Biochemist: The target is a NUDIX hydrolase from Mimiviridae.

Target sequence: MSLPVPHCAGIIVFKGEETVLVSTDRGNLSFPKGKRNKGETDLQTAWRETNEETGLTQEHIKLLEGVYFDEYTRKGNLSVRYFVGVLIKEHKNFTFDPTELACVAWYCVEDACKLEKLKEERREILKKAYEIYKQI

Starting binder: LEGLSPRLREMIENDLRFIRDSAAEYQADPNNEDVTIKLIARMLAYKVHLKFELGDSPEAQRIRAEYDPGIDRRLAEAKENLARVLAEEAAAAQ

This is the structural model for those sequences.
């Protein structure tokens, strides 16, 4: 039996001691992520949404294959699956739809883990993903 | 893996399968940096999933007792191998 299919998927991207976070106008922070389209796998969703929200592609990001972390709704349903990747190619600027996102930026992981706008569950996921990344 | 919810059972079963598949690939190509990193990452994912999803439950203790001795040994060996591969690549680049 395979894992349940999440409603959303995304990629936690690391560079040095930093990670990418996105926000809407209301300032709540998240990893790049979005809703699955009909017929997509969770990984296909994760790549498409990361590309749409940051401009980063498979040329920029190398995934840590087999590594993922799940975010759940208050009811306990699987909401988001986050894959984990490492930036392996320089990029100049993020590209994103400014009608959907207000900001896309690199954040120091240590600072991000203290941000109230990054909700507690996501701060915990960031810590877990960073723990693996640091050992690679 | 008896006693786990279906979700947690599948998570751990997938982690173990990922490790098994990567270990086979690693055995066939141990000088490959990417293959070595993949094996390490999958073993670390297993340990993190087990720690945070199952904690110190009786189920977690049974799983650790069965798999951790082999995985811990393999993880240590893979980390040493990665250090060797990276050192050889650095020396070749000079």
């Amino acid at each position: 039996m395979s894992l349940p299919v999440p409603h959303c998927a995304g990629i936690i991207v690391f560079k040095g001691e930093e990670t990418v976070l996105v926000s809407t106008d209301r300032g709540n922070l998240s990893f790049p992520k979005g809703k699955r389209n009909k017929g997509e796998t969770d990984l296909q969703t994760a790549w498409r949404e990361t590309n749409e929200e940051t401009g980063l592609t498979q040329e920029h990001i190398k995934l840590l294959e087999g590594v993922y972390f799940d975010e759940y709704t208050r009811k306990g349903n699987l909401s988001v699956r986050y894959f984990v990747g490492v930036l392996i190619k320089e990029h100049k600027n993020f590209t994103f739809d400014p009608t959907e996102l207000a900001c896309v930026a690199w954040y120091c992981v240590e600072d991000a883990c203290k941000l109230e706008k990054l909700k507690e569950e996501r701060r915990e996921i960031l810590k877990k993903a960073y723990e693996i990344y640091k050992q690679i | 893996l008896e006693g786990l919810s279906p979700r947690l059972r599948e998570m751990i079963e997938n982690d173990l399968r990922f490790i098994r598949d990567s270990a086979a690939e690693y055995q066939a190509d141990p000088n490959n940096e990417d293959v070595t990193i993949k094996l390490i990452a999958r073993m670390l994912a297993y340990k993190v999933h087990l720690k945070f999803e199952l904690g110190d439950s009786p189920e977690a203790q049974r799983i650790r007792a069965e798999y951790d001795p082999g995985i811990d040994r393999r993880l240590a060996e893979a980390k040493e191998n990665l250090a060797r591969v990276l050192a050889e690549e650095a020396a070749a680049a000079q």

Structural biologist: All structures and outcomes here are computed rather than measured, with each effect judged by comparing predicted interfaces.

Biochemist: The first round is L44M/F52E, in the binder's second helix. L44 rests against target I132 and Q135, and F52 against target K128. What happens?

Structural biologist: The pair is expected to hurt badly. The binder can no longer be placed reliably. Glutamate might seem a natural partner for lysine, but it probably gives up the ring's cover of that lysine's nonpolar stem. Either mutation could be responsible.

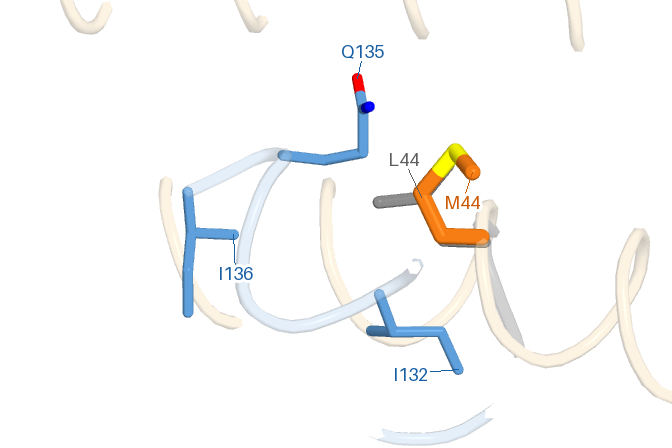
L44M beside target I132, Q135 and I136, with the old side chain gray, the new one orange and target residues blue. Throughout, dashed lines are the polar contacts of just the one model drawn; only those that persist from model to model count as bonds in the text.

Biochemist: Back on the starting design, what about M11I/I40F/A41V/K51Y? I40 lies against target I136, while M11 grazes target Y68, A41 target L64, V67 and I136, and K51 target E131.

Structural biologist: These too should hurt a great deal, and they leave the binding position uncertain. Larger side chains at binder 40 and 41 may crowd the surface around target I136.

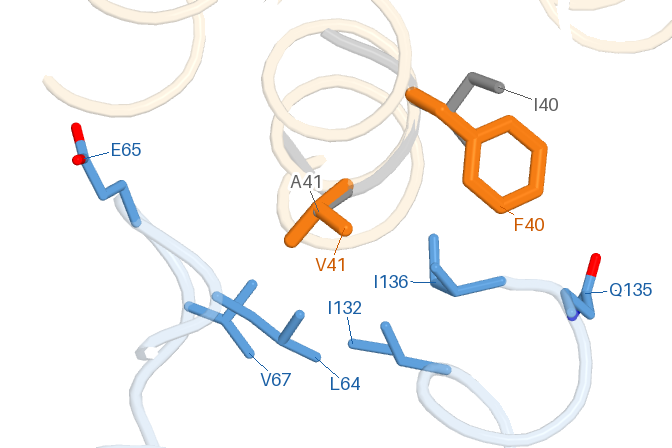
A41V and I40F near target L64, V67 and I136, with the variant laid onto the earlier design's pose.

Biochemist: Next is R7Y/F18N/K38Y/K51Q. In the binder's first helix, R7 meets target Y72 and F18 target G66. K38 forms a salt bridge with target E65, and K51 brushes target E131.

Structural biologist: Little change is expected, so the starting design stays. Binder Y7 touches target P4 and hydrogen-bonds to target D70 and Y72, and neighboring binder residues pick up target L3 and Y68. However, Y38 trades the salt bridge for contact with target K62, while N18 and Q51 contribute little. Gains and losses may cancel.

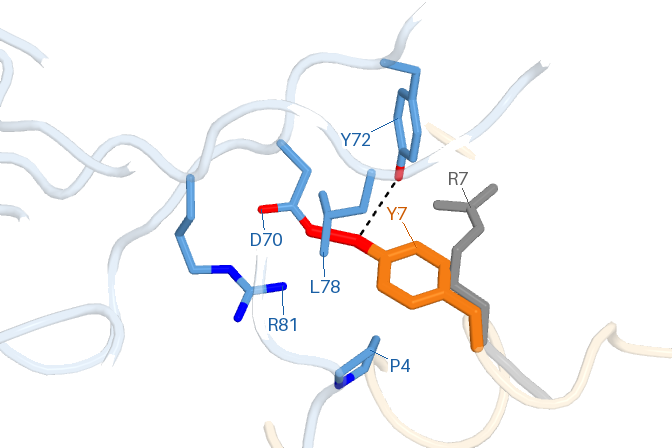
R7Y with target P4, D70 and Y72.

Biochemist: And M11L/I37R/K51Y/F52Q? Binder F52 covers target K128, while M11, I37 and K51 only skim target Y68, I136 and E131, respectively.

Structural biologist: That set is expected to hurt, and no dependable arrangement emerges. Losing the ring at binder 52 is one suspect, and putting a charge near the nonpolar target I136 is another.

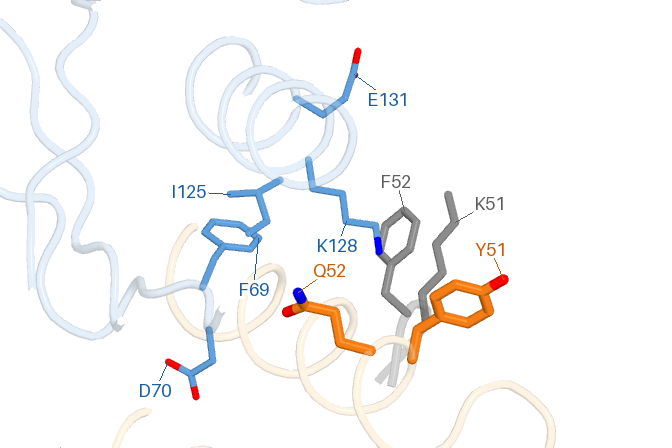
F52Q and K51Y near target F69, K128 and E131.

Biochemist: What of K51H/K79P? Binder K51 lightly touches target E131, and K79, in the third helix, hydrogen-bonds to target Q135.

Structural biologist: The prediction is that they hurt severely, with the docking left unclear. Proline cannot donate that hydrogen bond and tends to break helices, so it is a plausible culprit, though histidine may share the blame.

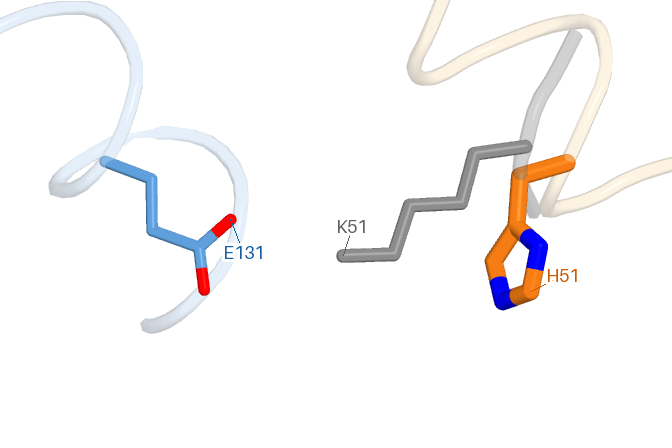
K51H beside target E131.

Biochemist: Then comes A41V/R42N. Binder A41 sits just within reach of target L64, V67 and I136. R42 lies along target E65 and G66, hydrogen-bonding to the E65 backbone.

Structural biologist: Expect this to hurt, again without a trustworthy placement. Asparagine is probably too short to reach that target loop as arginine does, and valine's branch may fit poorly.

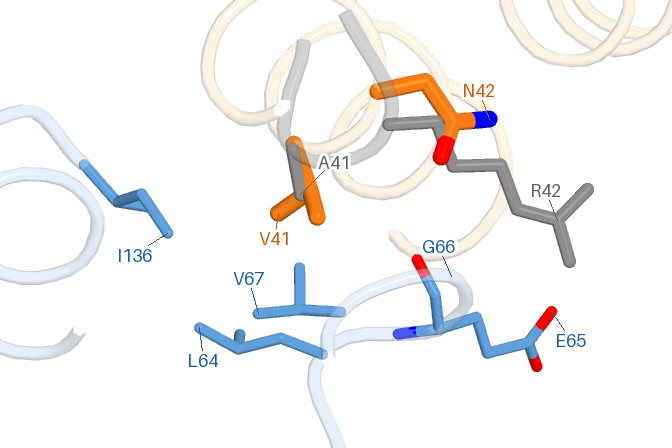
A41V and R42N near target L64, E65, G66 and V67.

Biochemist: How about L50I/E53D/Q61E/K79R? Of these binder residues, only K79 has a consistent partner, through its hydrogen bond to target Q135.

Structural biologist: Together they are expected to help, and this becomes the current lead. Binder D53 forms a salt bridge with target K128, and R79 lies against target Q135 and bonds to its backbone. Binder L44 adds target I136 and F52 adds target E131, although H49 loses its bond to the target Y68 backbone. I50 and E61 stay off the interface. The new polar links are a likely reason, but no mutation is isolated.

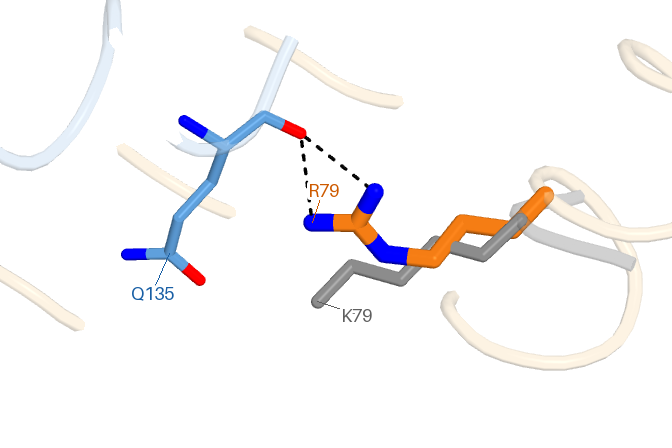
K79R beside target Q135.

Biochemist: On that lead, the next round is F18Q/A41V/L44I/V48L. F18 contacts target Y68, and A41 grazes target L64, V67 and I136. L44 nestles against target I132, Q135 and I136, and V48 against target F69, K128, E131 and I132.

Structural biologist: They are expected to hurt substantially, leaving no clear binding position. The three mutations in the second helix stay hydrophobic, which suggests shape matters here, though losing the binder's F18 ring could also count.

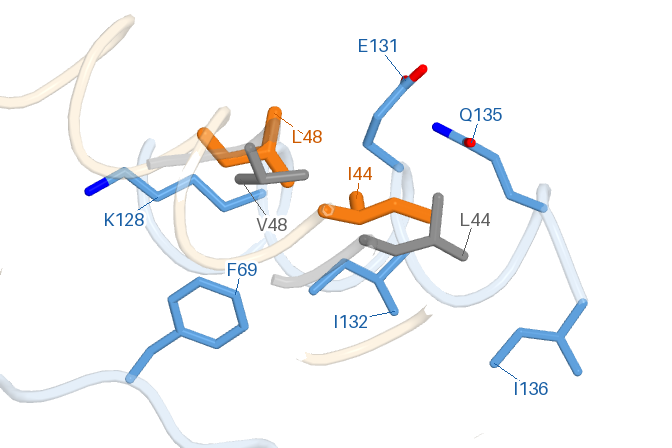
V48L and L44I with target F69, K128, E131, I132, Q135 and I136.

Biochemist: What about R7Q/E10R/I40K/L44I? Binder R7 meets target Y72, E10 skims target S2 and L3, I40 skims target I136, and L44 has the same three partners.

Structural biologist: This combination should also hurt badly. Q7 keeps target Y72, R10 finds no partner, and K40 only brushes target Q135 and I136. I44 loses target I136, while binder V48 loses target F69 and R79 its backbone bond. Isoleucine branches nearer the backbone than leucine and may unsettle the helix's seating, though it isn't tested alone.

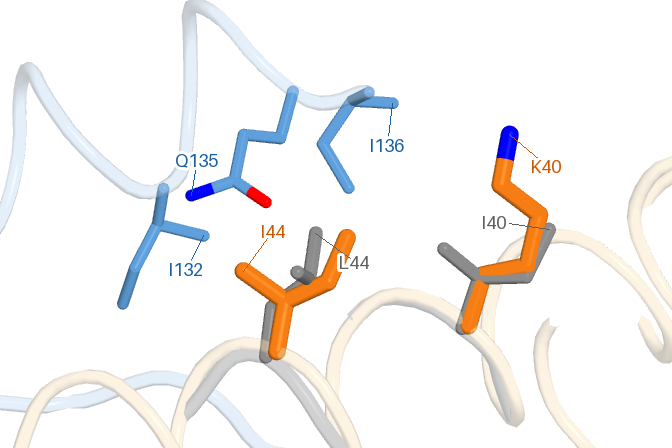
L44I and I40K near target I132, Q135 and I136.

Biochemist: And A41K/L44I? Binder A41 is close to target L64, V67 and I136, while L44 covers target I132, Q135 and I136.

Structural biologist: Once more the mutations are expected to hurt greatly, and the complex is poorly defined. A long, charged lysine probably suits these nonpolar neighbors poorly, and I44 remains a suspect.

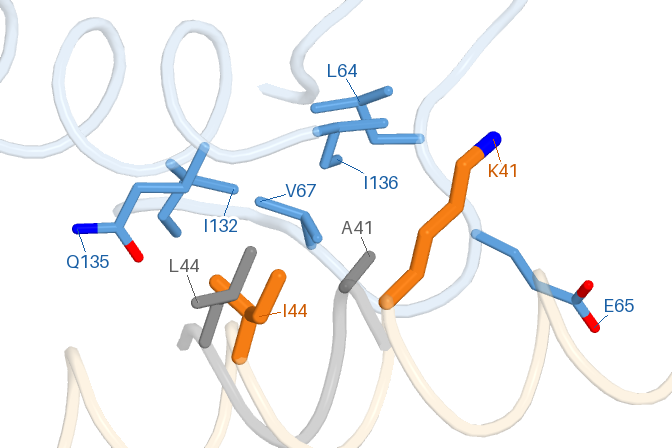
L44I and A41K near target L64, V67, I132 and I136.

Biochemist: Now take L44S/F52M. Binder L44 touches those same residues, and F52 rests on target K128 and E131.

Structural biologist: It is expected to hurt. S44 loses target I136 and M52 loses target E131. Binder V48 also slips from target F69 and E131, and K51 loses a salt bridge to E131. Binder E10 and I37 gain target L3 and I136, apparently too little to compensate for thinner central packing.

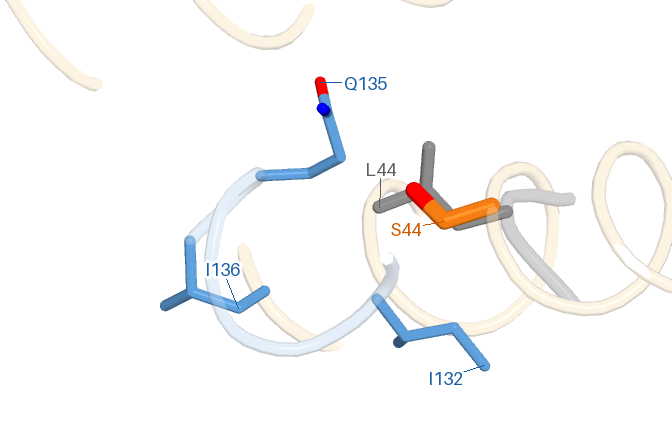
L44S with target I132, Q135 and I136.

Biochemist: What does E10L/F52Y do? Binder E10 has faint contact with target S2 and L3, and F52 again lies on target K128 and E131.

Structural biologist: It should neither help nor hurt appreciably, so the current lead stands. L10 reaches target M1 and P4, Y52 keeps both partners and hydrogen-bonds to target E131, and binder H49 regains its backbone bond. Keeping a ring at 52 seems tolerated, but the contacts don't explain why the additions bring no gain.

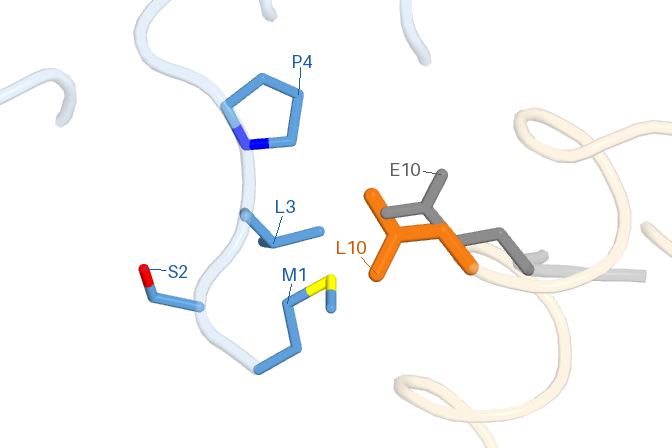
E10L with target M1, S2, L3 and P4.

Biochemist: Next is L39F/A45H, both in the second helix. L39 has no regular target partner, and A45 only grazes target I132.

Structural biologist: This pair is expected to help a great deal, and it becomes the current lead. H45 spreads across target V67, Y68, F69 and I132 and hydrogen-bonds to the Y68 backbone. It probably fills space that alanine leaves between the target's strand and helix. F39 stays off the target, though an indirect contribution is possible.

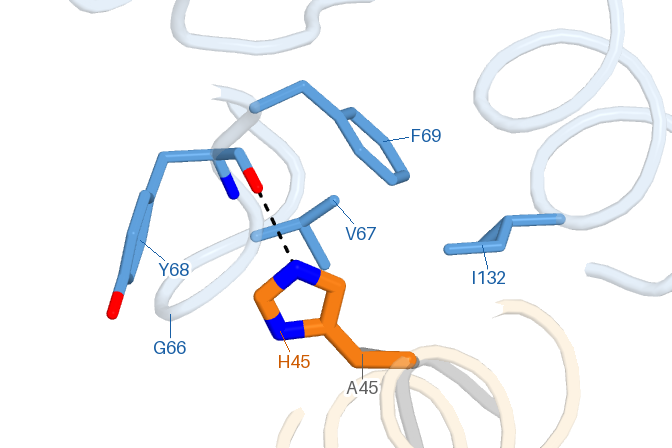
A45H with target V67, Y68, F69 and I132.

Biochemist: From there, what about F18L/A41G? Binder F18 leans on target L3 and Y68, and A41 brushes target V67 and I136.

Structural biologist: Those mutations are predicted to hurt considerably. L18 loses hold of the target, G41 makes only glancing contacts, and binder K38 loses its salt bridge to target E65. Glycine may loosen the helix. Since other replacements at 18 appear in neutral rounds, position 41 is the stronger suspect.

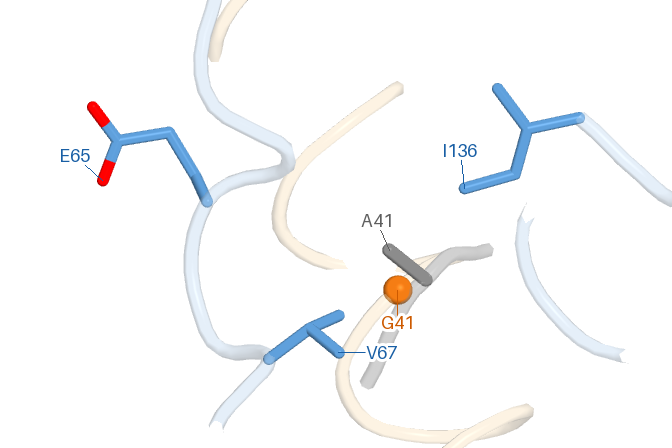
A41G near target E65, V67 and I136.

Biochemist: And F18M/H45F? Binder F18 has those same partners, while H45 contacts target V67, Y68, F69 and I132 and bonds to the Y68 backbone.

Structural biologist: The expected effect is about neutral, and the lead is unchanged. F45 keeps all four partners without the hydrogen bond, while M18 merely skims target G66. Binder I40 gains target I136, but R42 loses target G66 and R79 a bond to target Q135. Filling the space at 45 may matter more than bonding there.

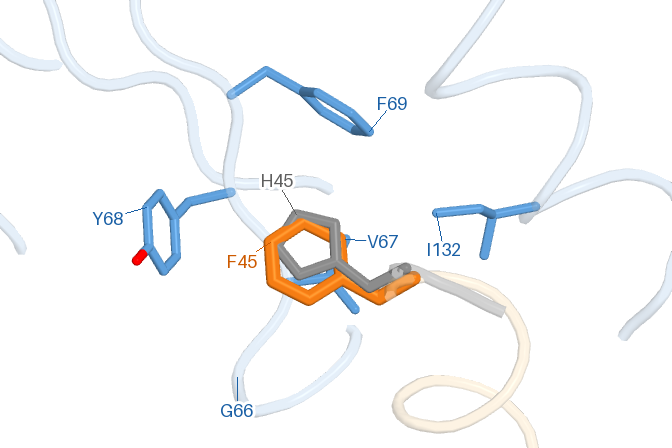
H45F with target V67, Y68, F69 and I132.

Biochemist: What about H45M/A78V? Binder H45 has the contacts just described, and A78, in the third helix, has no lasting ones with the target.

Structural biologist: They are expected to help, giving a new lead. M45 touches the same four target residues without the backbone bond. Its flexible, nonpolar chain may fit more snugly than either ring. V78 stays away from the target but could act through the binder's fold, so the credit is uncertain.

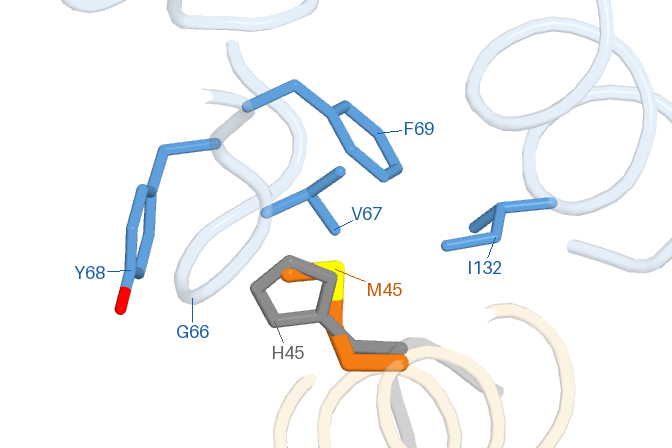
H45M with target V67, Y68, F69 and I132.

Biochemist: Which design comes out best overall?

Structural biologist: This one, carrying L39F/A45M/L50I/E53D/Q61E/A78V/K79R. It is predicted to be far better than the start, with a confidently modelled interface: LEGLSPRLREMIENDLRFIRDSAAEYQADPNNEDVTIKFIARMLMYKVHIKFDLGDSPEAERIRAEYDPGIDRRLAEVRENLARVLAEEAAAAQ

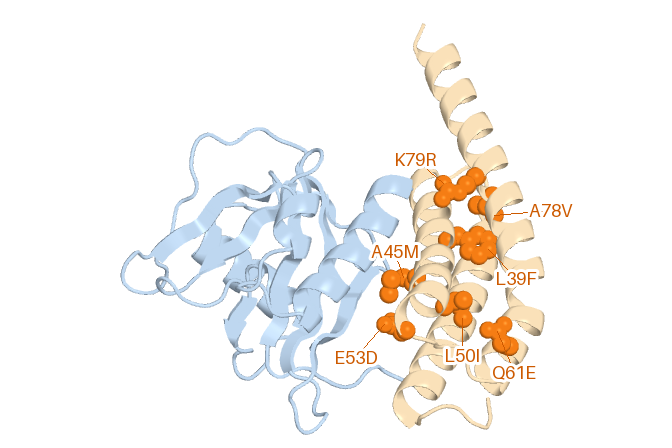
The whole final complex, with the target pale blue, the binder pale orange and side chains that differ from the start as orange spheres.

Biochemist: So what does this target want from a binder?

Structural biologist: The predictions favor a helix laid across target V67 to F69 and the target helix bearing K128 and I132. Binder 45 does best with a sizable side chain, methionine in the best design, beside L44, V48 and an aromatic ring at 52. Around that center, they favor binder D53 pairing with target K128, K51 with target E131, R79 bonding to target Q135, and R42 reaching the target G66 backbone. Binder 7, 10 and 18 appear more forgiving.

They argue against replacing binder A41 or L44, removing the ring at 52, and putting proline at 79. Every variant with one of those mutations is expected to hurt, although each carries other mutations too.